# Substitutions in an antibody Fv against ferrous iron transport protein A

The surface covered by this antibody Fv centered on the hydrophobic N-terminal segment of ferrous iron transport protein A from Peptoniphilus. Neighboring strands, loops and a helix gave it a rim of acidic and basic side chains. All structures and outcomes described here were computed, and none was measured in an experiment.

Target sequence: MLSLIMAPLNINFKVFKVKSLRNSDVTESHLANLGFVKGAIIKVISENDGNLIVSIKDARVAIGKDIAKKILVEEM

Starting design: VH: EVQLVQSGAEVKKPGSSVKVSCKASGGTDKYIFISWVRQAPGQGLEWMGAILIKYGTANYAQKFQGRVTITADESTSTAYMELSSLRSEDTAVYYCARLDGVYFALFYWGQGTLVTVSS VL: NFMLTQPHSVSESPGKTVTISCTRSSGSILDDSVQWYQQRPGSAPTTVIYENTKRFSGVPDRFSGSIDSSSNSASLTISGLKTEDEADYYCQSFDFRTRYVIFGGGTKLTVL

Numbering runs sequentially along each chain. Binder residues carry the prefix VH or VL, and unprefixed residues belong to the target. Each variant was built on and compared with the template, the best design up to that point.

## VH G101Y and VL R97N

This variant scored far below the starting template. VH Gly101, in CDR-H3, had formed a backbone hydrogen bond with target Ser3. Tyrosine lost that bond and lay against Leu2, which VH Val102 no longer covered. In CDR-L3, asparagine gave up a salt bridge to Asp49. Either substitution could have contributed.

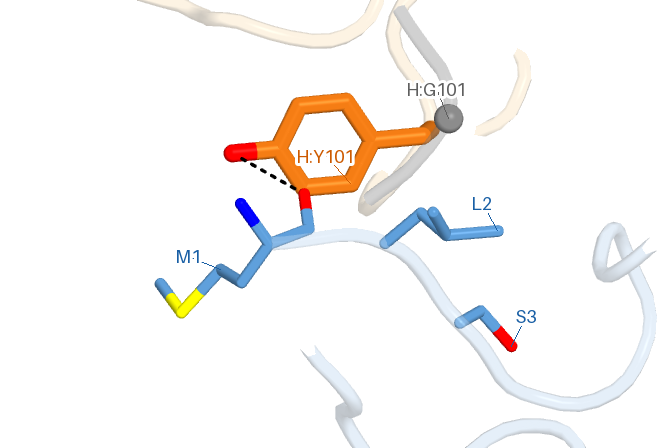
VH G101Y near target Met1, Leu2 and Ser3, with the old side chain gray, the new one orange and target residues blue. Here and below, any dashes link polar atoms that lie close in one sampled model; the description keeps to bonds found in a majority of the models.

## VH D29L and VL D31E

Predicted binding was essentially unchanged. VH Asp29 had only grazed Met1, and leucine made no lasting contact. VL Glu31 kept the hydrogen bond to Lys69, as might be expected of a bond made by the binder's backbone.

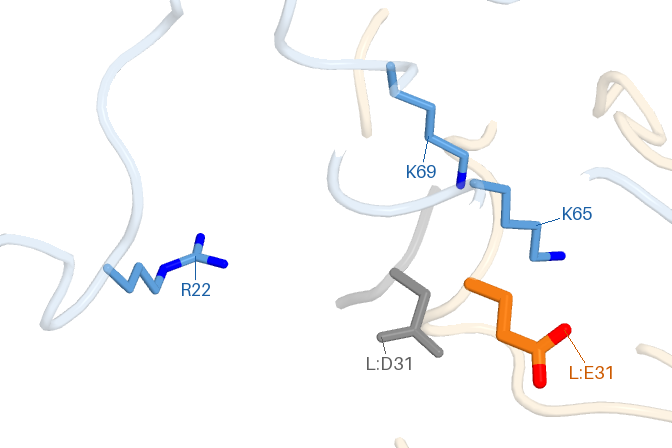
VL D31E near target Arg22, Lys65 and Lys69.

## VH Y31R and VH G101A

The calculation disfavored this pair. In CDR-H1, VH Tyr31 had rested on Met1, Leu2 and Phe13 and bonded to the backbone of Glu75. Arginine kept Leu2 and formed a salt bridge with Glu75, but left Met1 and Phe13. VH Ala101 retained the Ser3 bond and met Leu2 and Met6. Lost aromatic packing or crowding by the new methyl group may have been responsible.

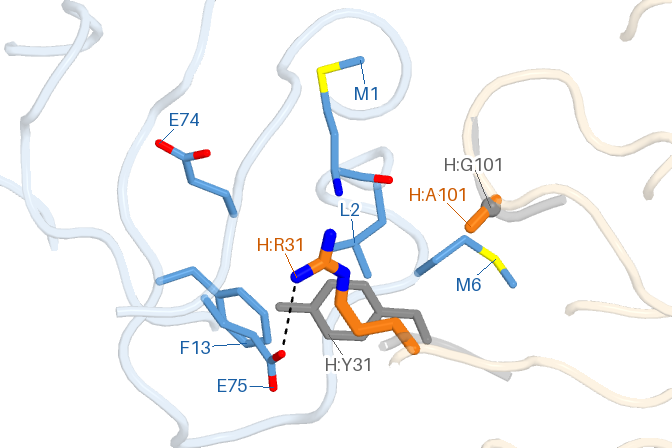
VH Y31R and VH G101A with target Met1, Leu2, Met6, Phe13 and Glu75.

## VH K30R, VH V102T and VL R97T

The variant scored about level with the template. Threonine, similar in shape to valine, preserved the contacts of VH Val102 with Met1, Leu2 and Leu72. VH Arg30 lost the salt bridge to Glu75, and VL Thr97 exchanged the one to Asp49 for a hydrogen bond to Lys65. Neither bridge appeared essential.

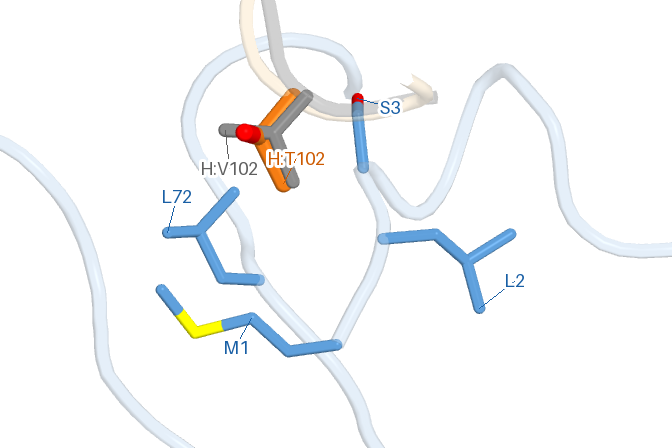
VH V102T beside target Met1, Leu2, Ser3 and Leu72.

## VH Y31R and VL R99K

Predicted affinity stayed about the same. VH Arg31 again paired with Glu75, this time keeping Met1. VL Lys99 preserved the salt bridge to Glu47 and lay against Ile5 and Met6, though without arginine's bond to the Ile5 backbone. Tolerance of VH Y31R here suggested that VH G101A had caused the earlier decline.

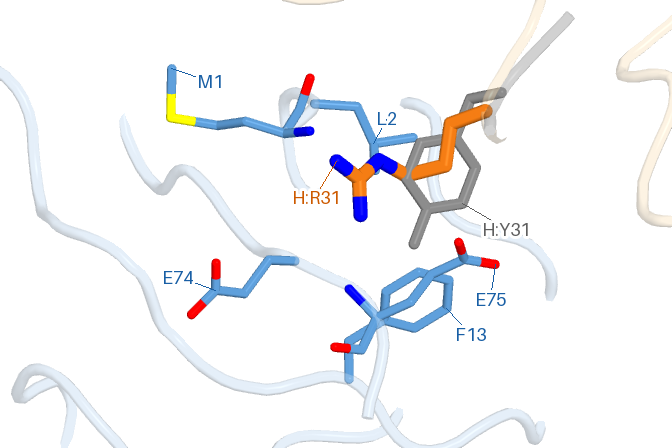
VH Y31R with target Met1, Leu2, Phe13 and Glu75.

## VH A58T and VH Y103V

Predicted binding was improved, and this variant became the template. Neither position, in CDR-H2 and CDR-H3 respectively, held a steady contact with the target before or after. VL Arg99 gained packing against Met6, which might reflect an adjustment of the loops, but direct contacts did not explain the result.

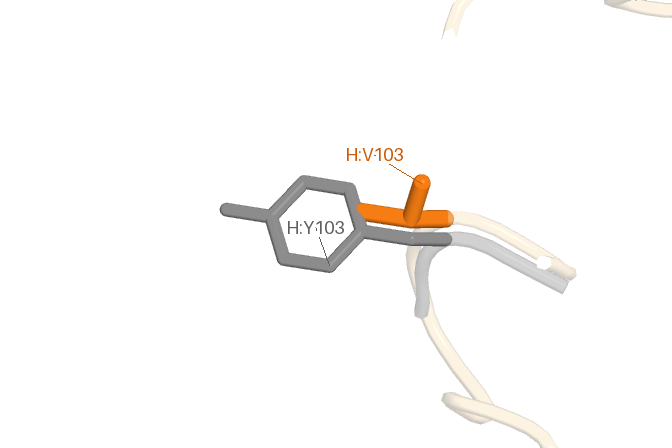
VH Y103V, with no target residue near enough to be drawn.

## VH F33M and VH K54L

The pair scored above the template and was carried forward. Flexible methionine covered Leu2 and Met6 as VH Phe33 had, while VH Leu54 gave up a salt bridge to Glu75 and any steady contact. Packing shifted elsewhere: VH Lys30 gained it with Glu75, VH Thr57 with Pro8 and VL Phe96 with Asp66, while CDR-L3 lost some against Ile5, Glu47 and Asp49. The benefit may have come from this resettling, and neither substitution could be credited alone.

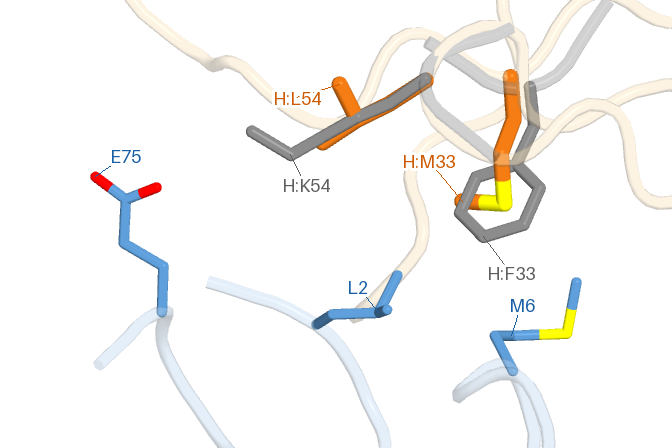
VH F33M and VH K54L with target Leu2, Met6 and Glu75.

## VL F96H and VL R99K

The calculation showed no clear preference. Histidine lay against Lys65, Asp66 and Lys69 as phenylalanine had, suggesting that this charged helix accepted either ring. VL Lys99 kept both the Glu47 salt bridge and the bond to the Ile5 backbone.

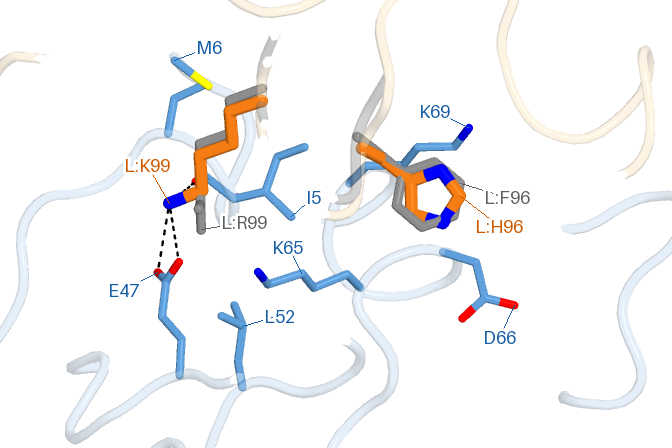
VL F96H and VL R99K with target Ile5, Met6, Glu47, Lys65, Asp66 and Lys69.

## VH V102L, VH F104I and VL R99N

Predicted affinity decreased sharply. VH Phe104 had spanned Ser3, Ile5 and Met6, whereas the smaller isoleucine reached only Met6. VL Asn99 kept the bond to the Ile5 backbone but lost its packing and the Glu47 salt bridge. VH Leu102 left Leu2 and gained a backbone bond to Lys19. Thinner coverage of the hydrophobic segment was a plausible cause.

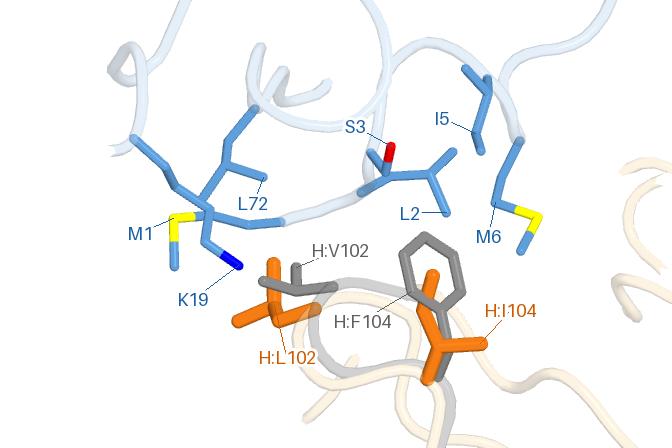
VH V102L and VH F104I with target Met1, Leu2, Ser3, Ile5, Met6, Lys19 and Leu72.

## VL N52D, VL F96H and VL R99K

This combination was comparable to the template by the score. Histidine and lysine repeated their conservative behavior in CDR-L3, and the added aspartate in CDR-L2 found no stable partner on the target.

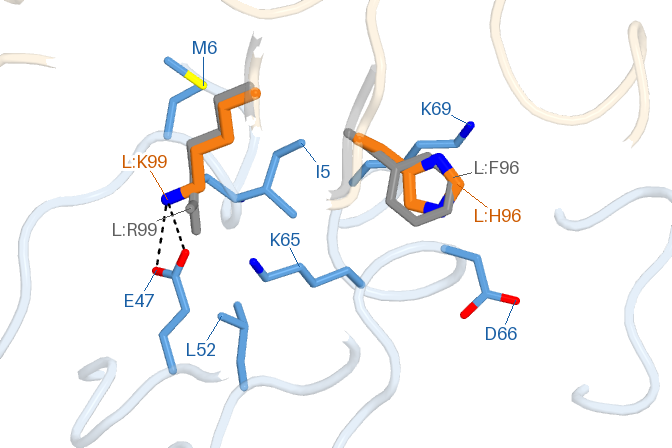
VL F96H and VL R99K near target Ile5, Met6, Glu47, Lys65, Asp66 and Lys69.

## VH Y55F, VH G101Q and VL D32Y

The variant was inferior by the score. VH Phe55 still covered Pro8, Ile11 and Phe13, making the missing hydroxyl a less likely cause. VH Gln101 lost the Ser3 bond, and neighboring VH Val102 came away from Met1 and Leu2. VL Tyr32 also forfeited a salt bridge to Lys69, so the penalty may have been shared.

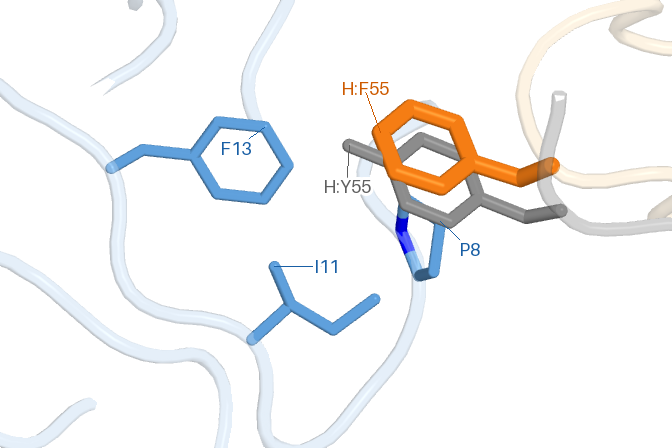
VH Y55F beside target Pro8, Ile11 and Phe13.

## VH V102L and VL R99G

Predicted binding was greatly reduced. VH Leu102 retained Met1, Leu2 and Leu72, but glycine lost everything VL Arg99 had supplied: the Glu47 salt bridge, the Ile5 backbone bond and packing against Ile5 and Met6. This pointed to a need for a long, positive side chain, although both uncharged replacements had been accompanied by VH V102L.

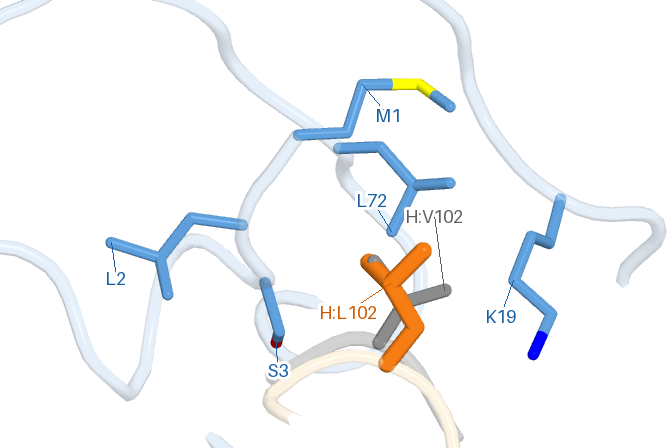
VH V102L with target Met1, Leu2, Ser3, Lys19 and Leu72.

## VH Y31V and VL R97D

Predicted affinity hardly moved. VH Val31 reached only Leu2, and VH Lys30 lost its salt bridge to Glu75. VL Asp97, with its charge reversed, formed a salt bridge to Lys65. Gains may have offset losses, or these contacts may have mattered little.

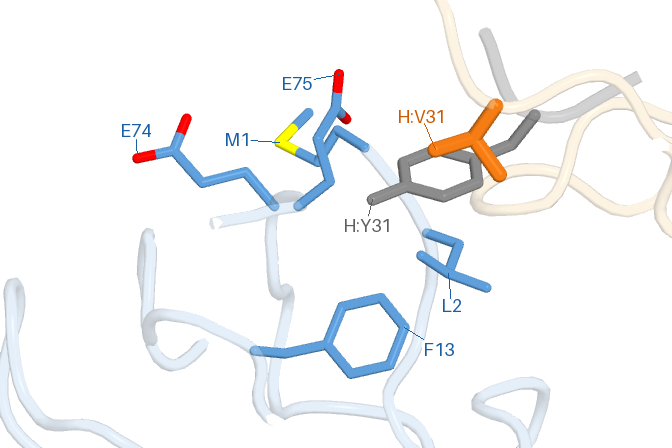
VH Y31V near target Met1, Leu2, Phe13 and Glu75.

## VH M33I, VL F94L and VL F96H

The calculation favored this variant, which became the template. VH Ile33 only brushed Leu2 and Met6, and VL Leu94 lost phenylalanine's packing against Met6. VL His96 kept Lys65 and Asp66 but not Lys69, while VL Arg97 regained its salt bridge to Asp49. These mostly lighter contacts did not readily explain the gain. Earlier variants with VL F96H had been neutral, which suggested a role for the other substitutions or for the combination.

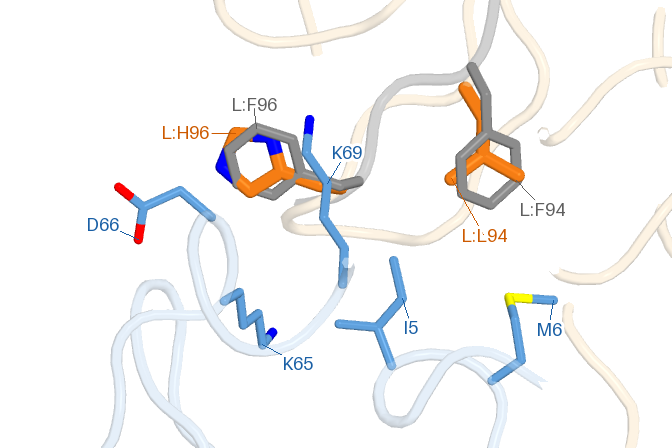
VL F94L and VL F96H with target Ile5, Met6, Lys65, Asp66 and Lys69.

## VH F107D and VL N52D

Predicted binding remained much as before. Neither VH Phe107 nor its replacement engaged the target steadily. VL Asp52 now formed a salt bridge with Arg22, whose benefit may have been canceled by the cost of removing water from the charges.

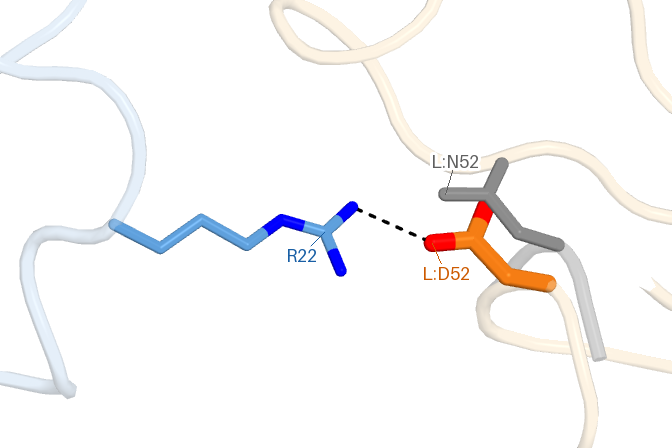
VL N52D beside target Arg22.

## VH T57V, VH G101K and VH V102Y

These substitutions together scored below the template. VH Val57 stayed against Pro8. VH Lys101 kept the Ser3 bond and lay over Met1 and Leu2, while VH Tyr102 lost Leu2. As with alanine, the score fell with the bond intact, suggesting that this part of CDR-H3 had little room for added bulk.

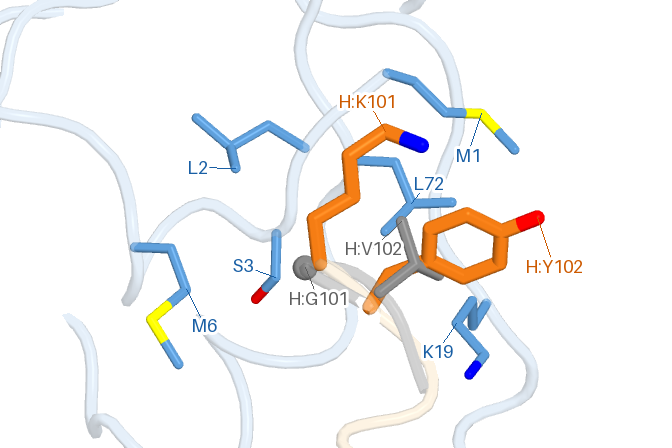
VH G101K and VH V102Y with target Met1, Leu2, Ser3, Met6, Lys19 and Leu72.

## VH V103E and VL R97Y

The variant roughly matched the template in score. VH Glu103, like valine, only skimmed Lys19 despite its complementary charge. VL Tyr97 kept a backbone bond to Lys65 and traded the Asp49 salt bridge for packing against Gly50 and Lys65, apparently an even exchange.

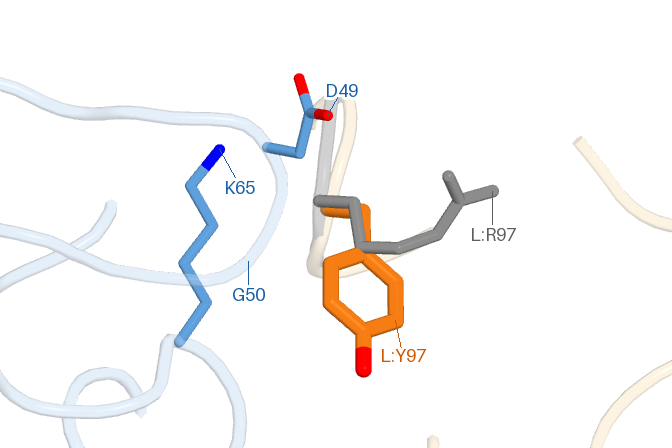
VL R97Y near target Asp49, Gly50 and Lys65.

## VH F33I, K54L, A58T and Y103V with VL F94L and F96H

The best design carried these substitutions relative to the start and scored far above it. Its interface was predicted with confidence.

Final design: VH: EVQLVQSGAEVKKPGSSVKVSCKASGGTDKYIIISWVRQAPGQGLEWMGAILILYGTTNYAQKFQGRVTITADESTSTAYMELSSLRSEDTAVYYCARLDGVVFALFYWGQGTLVTVSS VL: NFMLTQPHSVSESPGKTVTISCTRSSGSILDDSVQWYQQRPGSAPTTVIYENTKRFSGVPDRFSGSIDSSSNSASLTISGLKTEDEADYYCQSLDHRTRYVIFGGGTKLTVL

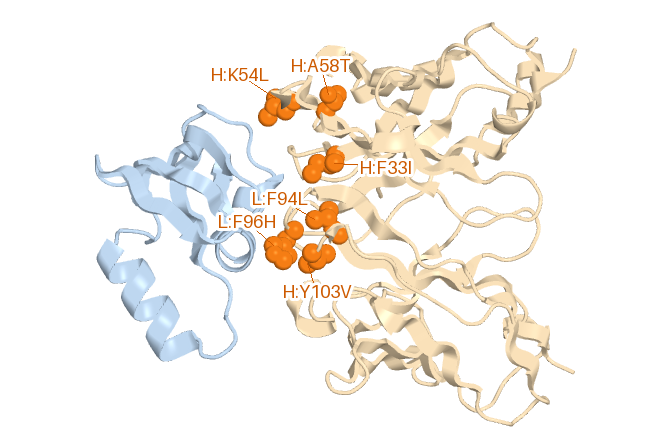
The final complex, with the target pale blue, the binder pale orange and side chains that differ from the start as orange spheres.

The predictions favored a binder that fitted closely around the target's N-terminal segment. VH Gly101 bonded to the Ser3 backbone, compact VH Val102 covered Met1, Leu2 and Leu72, and aromatic VH Phe104 spanned Ser3, Ile5 and Met6. Threonine could stand in for that valine. At VL position 99, the calculation preferred arginine or lysine, long enough to cross the hydrophobic patch and pair with Glu47.

Around this center, VH Leu52 and the ring of VH Tyr55 covered Pro8, while acidic VL Asp31, VL Asp32 and VL Glu51 met Arg22, Lys69 and Lys19, respectively. VH position 31 and VL position 97 accepted varied chemistry, and aliphatic residues served at VH 33 and VL 94. Individual salt bridges on the rim were a poor guide to predicted affinity.

Because substitutions always came in groups, these assignments remained inferences. The predictions argued most consistently against adding any side chain at VH 101, and also disfavored the variants that enlarged VH Val102, shrank VH Phe104 or removed the positive charge at VL 99.